# Nanobody edits at an acidic site on an MmcQ/YjbR family protein

A serine at the end of a helix, flanked by small side chains and acidic residues, lay at the centre of the modelled binding site. The target was an MmcQ/YjbR family DNA-binding protein from Actinomadura, and the binder was a nanobody. Nothing was measured: the structures were computed, and every judgement of binding was drawn from them.

Target sequence: MDEKETERRKARLTEICTGLPEATSEPSGHGPHIVYRARKKTFAWYIDNHHGDDRVALWVKVTLDEQEALVGSDPERFYRAPYMGQHGWVAVRLDLPDVDWEEITELVTESYRLLAPKRLVAQLPA

Starting nanobody: QVQLVESGGGMVQPGGSLRLSCAASGFTFSKKLMSWVRRAPGKGPEWVSVIGSRGGNTSYADSVEGRFTISRDNAKNTLYLQMNSLKPEDTALYYCARGLFPSGRAAPYWGQGTQVTVSS

Predicted starting complex, target first:
Amino acid sequence: MDEKETERRKARLTEICTGLPEATSEPSGHGPHIVYRARKKTFAWYIDNHHGDDRVALWVKVTLDEQEALVGSDPERFYRAPYMGQHGWVAVRLDLPDVDWEEITELVTESYRLLAPKRLVAQLPA
Amino acid sequence: QVQLVESGGGMVQPGGSLRLSCAASGFTFSKKLMSWVRRAPGKGPEWVSVIGSRGGNTSYADSVEGRFTISRDNAKNTLYLQMNSLKPEDTALYYCARGLFPSGRAAPYWGQGTQVTVSS
Repeated sequence: MDEKETERRKARLTEICTGLPEATSEPSGHGPHIVYRARKKTFAWYIDNHHGDDRVALWVKVTLDEQEALVGSDPERFYRAPYMGQHGWVAVRLDLPDVDWEEITELVTESYRLLAPKRLVAQLPA
Repeated sequence: QVQLVESGGGMVQPGGSLRLSCAASGFTFSKKLMSWVRRAPGKGPEWVSVIGSRGGNTSYADSVEGRFTISRDNAKNTLYLQMNSLKPEDTALYYCARGLFPSGRAAPYWGQGTQVTVSS
């Protein structure tokens, strides 16, 4: 995937994430990673080349059962997030030819719903 | 508008088999992850199985693995569940679901369900 497309996908993910109530984005860690938070609650990451894996991914929280189902049913797109997989974090690839942005929006929104303060979650559409 | 219509339920003795079908319309079926979810009497929804959009990769709940087989026919917009070696604890209303969250918490589109009853 070329650099222009990578930057477009990063920008589109950031727009989705920061469109949620009181969500912010900040650089994270040592690379071109971005952390997305609602107040002090991290609900997503944009991860680029984590430990040399040559992948671009979204990390989001799901339930453990959902992580198992997603990874099992589409392992090319979904994998357990390194170090955080035991806590229900799943990685979703953003570097594949076809990215389903409706799915990305659902994943981000539902991670936010699990992790953000309940007052902010109440502002989401049902 | 999205429609999911389940069929193929019925009454069967323990050890028997049933094949459920789900007719899908109102969306691009071949691009969506599909699942079966069941609701036993007095219980909340339980995911049963999930199949990737291309049909090559599947995942099953531990309670049904080895006995149930999920499949899809993208040309017919149809999802299937082959249920073998049925047990009384498989008695439930079975729903076809579209969405990323097979546990049902994110309110994917569900059909009306088809009843499966396993008793001697």

Nanobody positions were numbered sequentially, not by an antibody scheme. Each variant was built on and compared with the parent sequence, meaning the best design up to that point.

## P102L

P102L in CDR3 was predicted to be harmless but no improvement, and was not kept. Proline and leucine both only grazed target E66, while neighbouring binder F101 lost its packing on that glutamate.

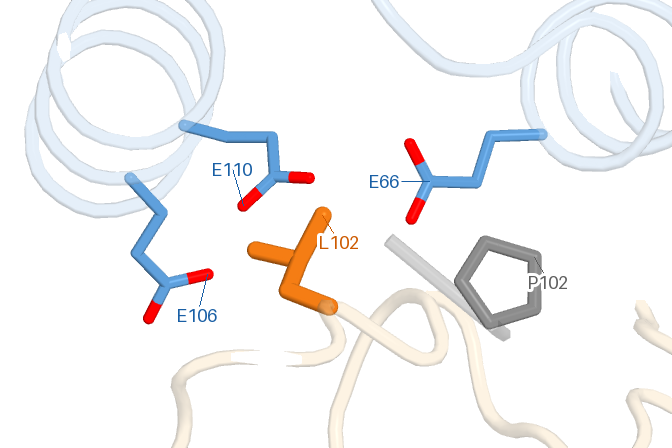
P102L near target E66, E106 and E110, with the old binder laid onto the new pose (old side chain gray, new orange, target residues blue). These views use one predicted model apiece and draw its polar contacts as dashes; the description keeps to bonds found in a majority of the models.

## N57F/S59D/R105K

N57F/S59D/R105K was predicted to bind far worse and was discarded. Binder N57 had rested on target S73 and P75, binder S59 on target A69 and G72, and binder R105 had formed salt bridges with target E66 and E110. The variant could not be placed reliably, leaving the cause unresolved.

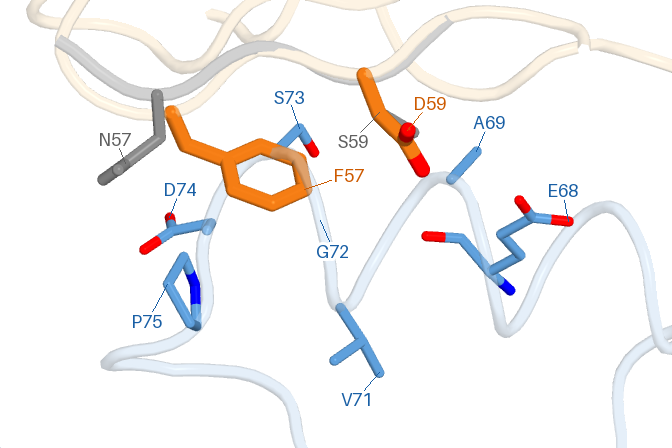
N57F/S59D laid onto the earlier pose, beside target A69, G72, S73 and P75.

## N57S

N57S in CDR2 left predicted binding about the same, so the parent sequence stood. Serine kept the packing on target S73 but not on P75, suggesting that the proline contact was dispensable.

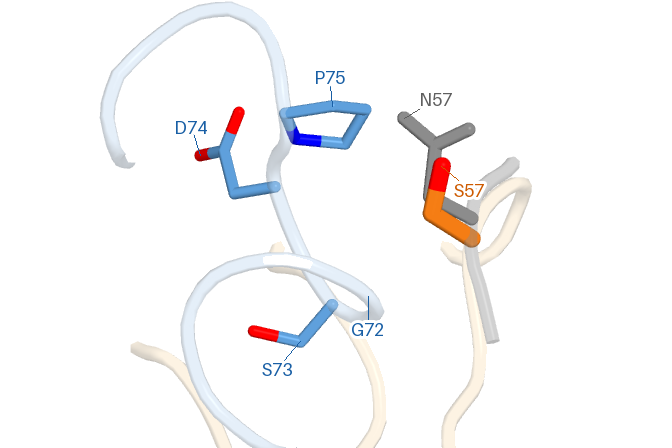
N57S beside target S73 and P75.

## L33F/I51V

L33F/I51V was predicted to bind neither better nor worse and was not adopted. In CDR1, L33 had only brushed target L70 and S73, whereas phenylalanine packed against target D74 and F78. Binder position 51 lost a marginal contact with target S73. Binder V50 and S59 also lost packing on target S73 and G72, respectively, perhaps offsetting any gain.

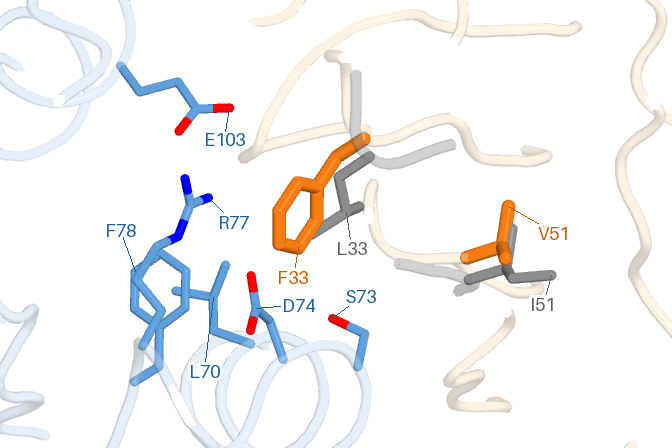
L33F/I51V near target S73, D74 and F78.

## N57Y

N57Y was predicted to weaken binding and was dropped. Asparagine had lain against target S73 and P75, but tyrosine yielded no dependable pose. Since serine had been tolerated, a large ring probably fitted poorly against this end of the helix.

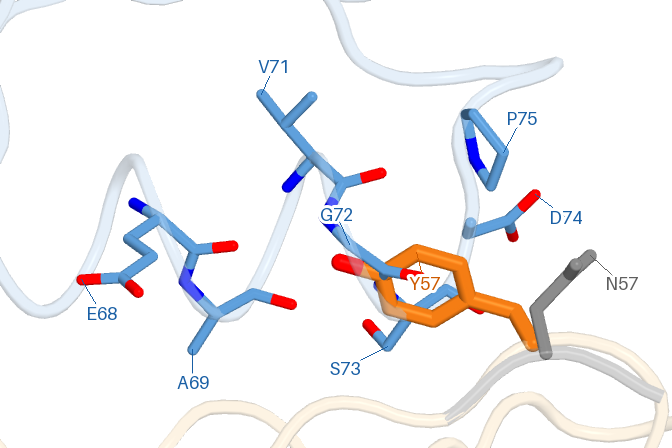
N57Y laid onto the earlier pose, beside target G72, S73 and P75.

## L33I/G52V

L33I/G52V was a poorer predicted binder and was set aside. Both original residues had lightly touched target S73, and the variant's placement was uncertain. Valine may have crowded a spot suited to glycine, although the edit was not tested alone.

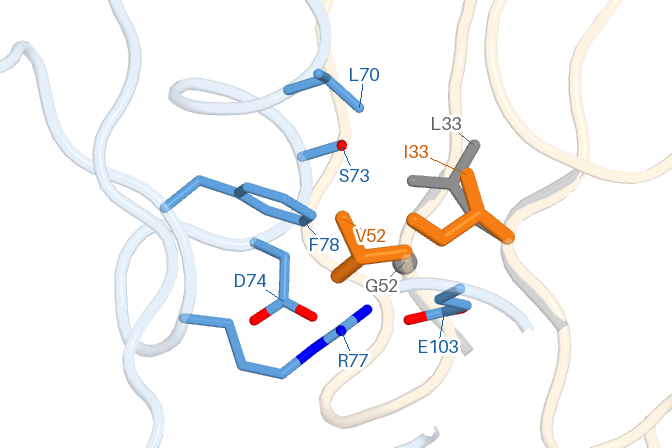
L33I/G52V laid onto the earlier pose, near target L70, S73 and F78.

## L33I/G55R

L33I/G55R was predicted to strengthen binding greatly and became the parent sequence. Isoleucine packed against target S73 and F78, where leucine had made only glancing contacts. In CDR2, arginine replaced a glycine with no steady partner and formed a salt bridge with target E76. Closer packing and complementary charge may both have helped, even though binder R54 now lay near the similarly charged target R77.

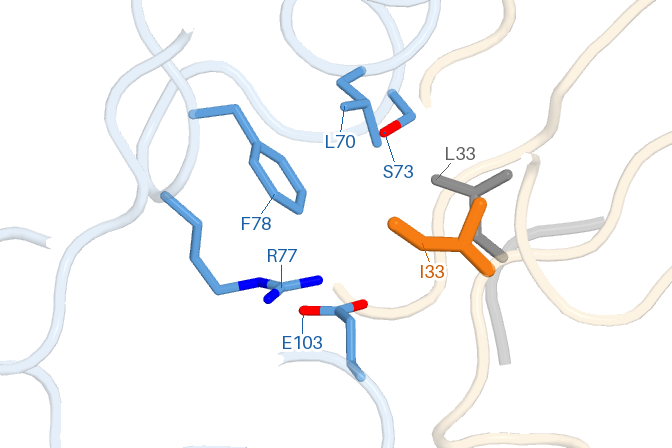
L33I beside target L70, S73 and F78.

## V50W/R54K/Y109N

V50W/R54K/Y109N was predicted to be very harmful and was rejected. Tryptophan kept valine's contact with target A69 but not S73, lysine gained a salt bridge with target E76, and asparagine lost tyrosine's faint contacts with target E102 and E106. The pose shifted, separating binder K32, I33 and W47 from target E102, F78 and A69, respectively. The bulky tryptophan may have forced this rearrangement.

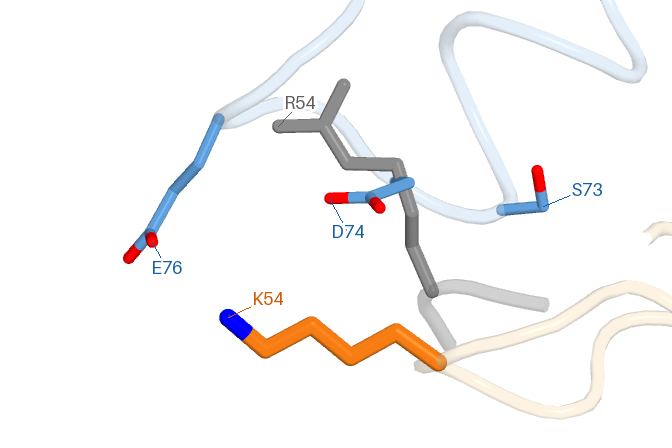
R54K near target S73, D74 and E76, with the old binder laid onto the new pose.

## R105K

R105K made little difference to predicted binding and was not retained. In this parent sequence, the arginine only skimmed target E106, E110 and A126, so there was probably little to lose. Lysine lay against target R113, adding packing but bringing two positive charges together.

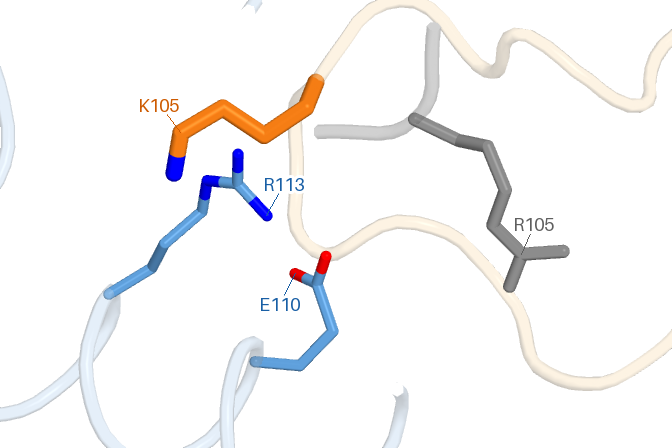
R105K near target E110 and R113, with the old binder laid onto the new pose.

## R54Y/S59R/G104M

R54Y/S59R/G104M was predicted to bind worse and went no further. Binder position 54 moved its packing from target D74 to E76, and binder R59 reached target A69 as well as G72. Methionine lost the hydrogen bond from the glycine backbone to target R113, and binder F101 came off target E110. These CDR3 losses may have outweighed new hydrogen bonds to target D74 and E106.

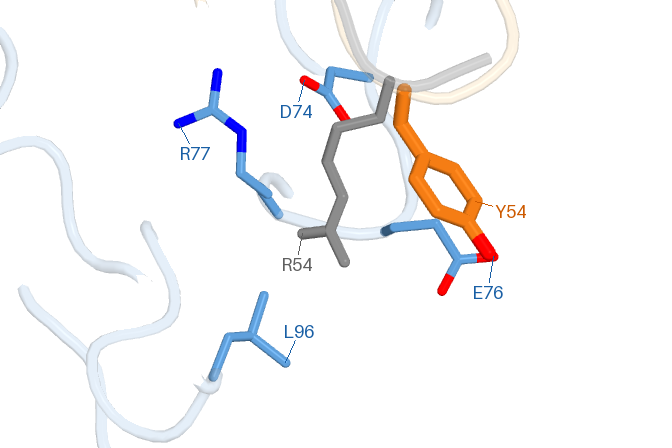
R54Y beside target D74, E76 and R77.

## L100V/F101L/G104R

L100V/F101L/G104R was a better predicted binder and was carried forward as the parent sequence. Valine kept the contact with target L70 and added E66 and A69. Binder L101 held phenylalanine's contacts with target E66, L107 and E110, giving up V62. Binder R104 traded a backbone hydrogen bond to target R113 for salt bridges with target E66 and E110 and packing on L114. Smaller hydrophobic residues may have seated the loop better, and the positive charge plausibly suited the glutamates, but the effects were not separated.

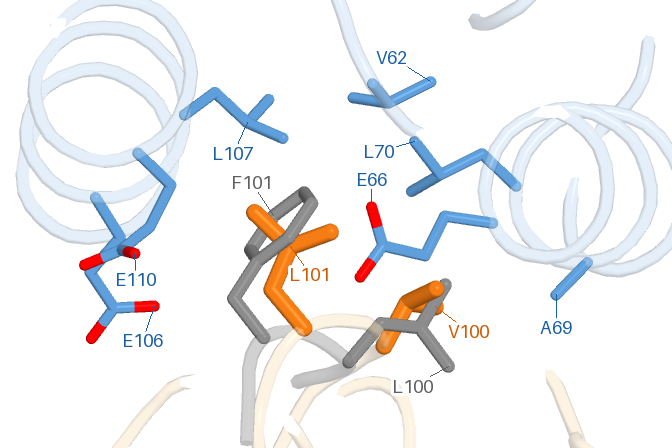
L100V/F101L among target E66, A69, L70, L107 and E110.

## I33E/V50N

I33E/V50N was predicted to weaken binding sharply and was discarded. Glutamate replaced isoleucine's packing on target S73 and F78 with a hydrogen bond to S73 and a salt bridge to target R77, but sat close to target D74 and E103. Asparagine bonded to the backbone of target A69 and lost valine's packing on S73. Charge repulsion and the cost of burying polar groups probably exceeded the value of the new bonds.

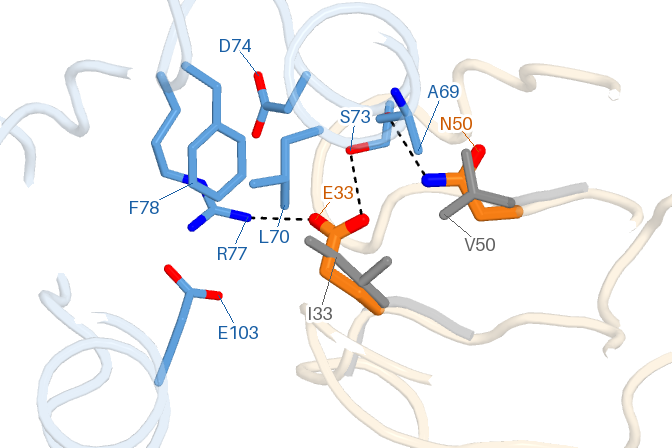
I33E/V50N near target A69, S73, D74, R77 and E103.

## N57W/S59L

N57W/S59L produced a far poorer predicted binder, leaving the parent sequence unchanged. Tryptophan spread from target S73 onto D74 and P75, and leucine covered target A69 as well as G72. However, binder V50 lost its packing on target S73, and binder R54 lost a salt bridge with target D74. The added bulk seemed to make contacts at its neighbours' expense.

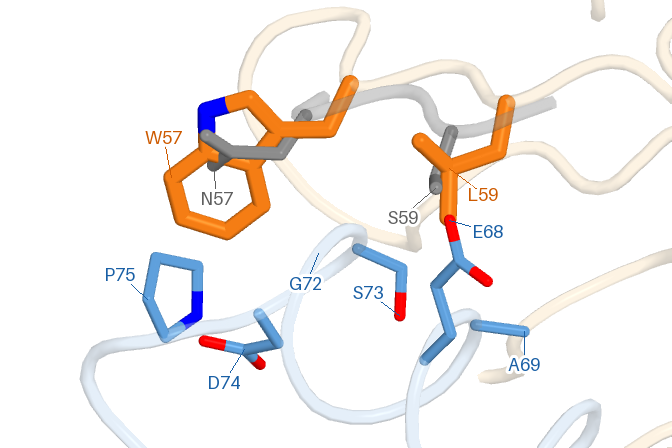
N57W/S59L beside target A69, G72, S73, D74 and P75.

## V50T/S59G/R105Y

V50T/S59G/R105Y was predicted to be harmful and was not kept. Threonine hardly reached target A69 and S73, where valine had packed, and glycine lost serine's contact with target G72. Tyrosine retained arginine's packing on target E110 and added R113, which apparently did not compensate for the looser fit along the helix.

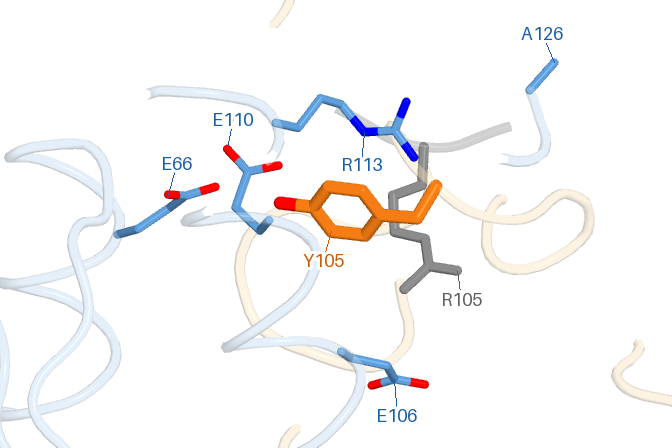
R105Y beside target E110 and R113.

## I33L/R55G/N57F

I33L/R55G/N57F was predicted to bind much worse and was rejected. No trustworthy pose emerged. The reversions removed the isoleucine that had packed on target S73 and F78 and the arginine that had paired with target E76, while a ring replaced the asparagine beside target S73. Any of these could have contributed.

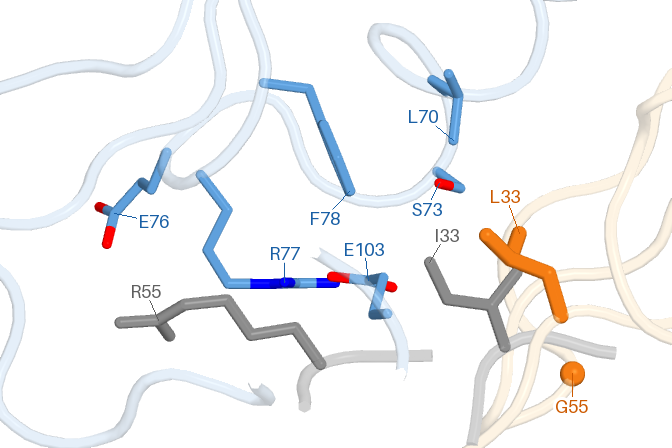
I33L/R55G near target S73, E76 and F78.

## P102L

P102L was predicted to be helpful this time and entered the parent sequence. Proline had made no steady contact, whereas the leucine backbone formed a hydrogen bond with target E66. Binder L101 gained packing on target E106 and binder S103 bonded to target E110, although binder R105 lost its packing there. Unlike proline, leucine has a backbone NH to donate. Because the same edit had earlier been neutral, its benefit probably depended on the intervening edits, most plausibly those in CDR3.

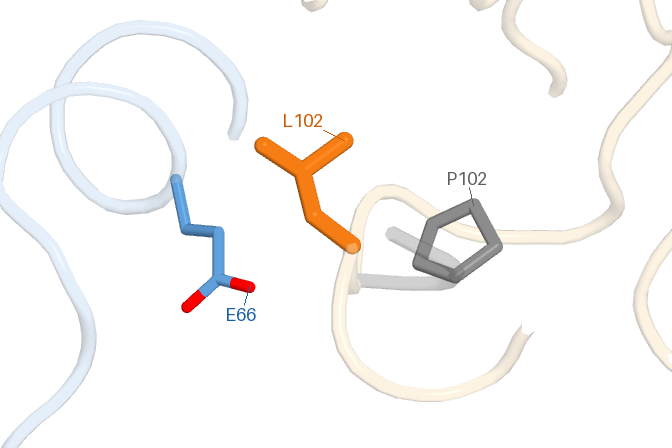
P102L beside target E66, with the old binder laid onto the new pose.

## I33Y/R54L/V100Y

I33Y/R54L/V100Y was a much poorer predicted binder and was dropped. Binder Y33 kept the packing on target S73 and F78 and added hydrogen bonds to target D74 and R77. Leucine removed arginine's like-charge approach to target R77 but scarcely touched the surface. Binder Y100 stayed on target L70 and exchanged A69 for E103 and L107. These contacts did not explain so large a loss.

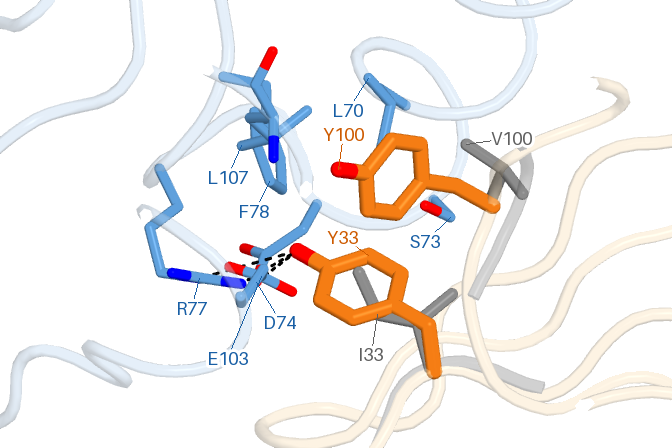
I33Y/V100Y among target L70, D74, R77, F78 and L107.

## R55G/R104N

R55G/R104N was predicted to weaken binding and was not adopted. Glycine abolished the salt bridge with target E76. Binder R104 by then only grazed target A126, and asparagine found no steady partner. The lost salt bridge was therefore the likelier cause, although neither edit was isolated.

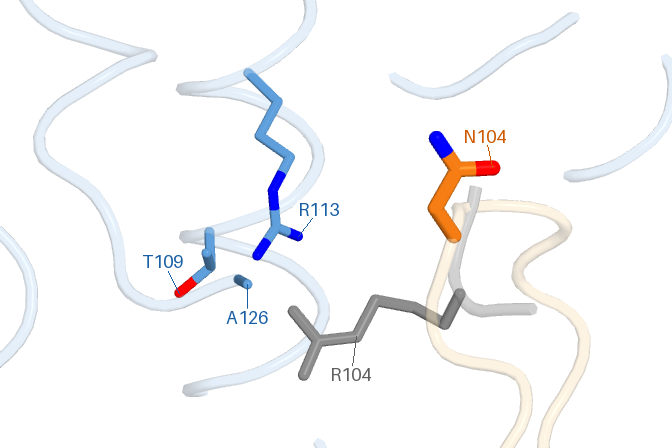
R104N near target T109, R113 and A126.

## The best design and what the predictions favored

The best design carried L33I/G55R/L100V/F101L/P102L/G104R. It was predicted to bind far better than the starting nanobody, and its interface was modelled with confidence.

Final sequence: QVQLVESGGGMVQPGGSLRLSCAASGFTFSKKIMSWVRRAPGKGPEWVSVIGSRRGNTSYADSVEGRFTISRDNAKNTLYLQMNSLKPEDTALYYCARGVLLSRRAAPYWGQGTQVTVSS

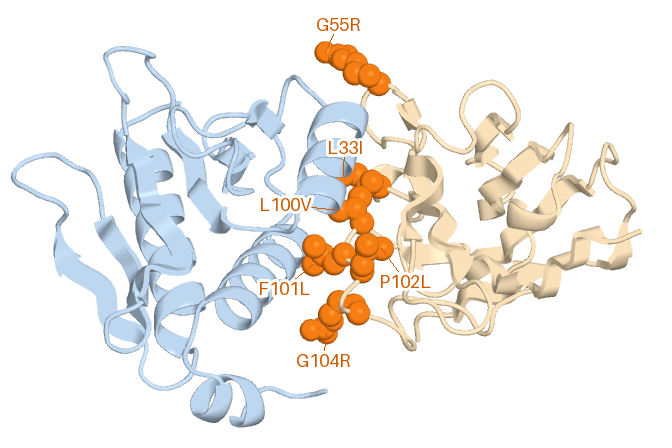
The whole final complex, with the target pale blue, the binder pale orange and side chains that differ from the start as orange spheres.

The predictions favored compact side chains around target A69, G72 and S73: hydrophobic isoleucine and valine at binder positions 33 and 50, asparagine or serine at 57, and serine at 59. In CDR3, they favored aliphatic V100 against target A69 and L70, aliphatic L101 against target E66, E106 and E110, and, in that setting, a backbone at position 102 able to bond with target E66.

Around this core, they favored positive charges facing the target's acidic residues. Binder R55 paired with target E76, while the unedited binder K32 paired with target D100 and E102, and the unedited binder R98 with target E102 and E106.

The predictions disfavored aromatic residues at binder position 57. On the weaker evidence of combined edits, they also disfavored bulky or polar replacements for binder V50, glutamate at 33, tyrosines at 33 and 100, replacement of R54 or S59, and loss of R55. Extra contacts from larger side chains were, on their own, a poor guide to predicted binding.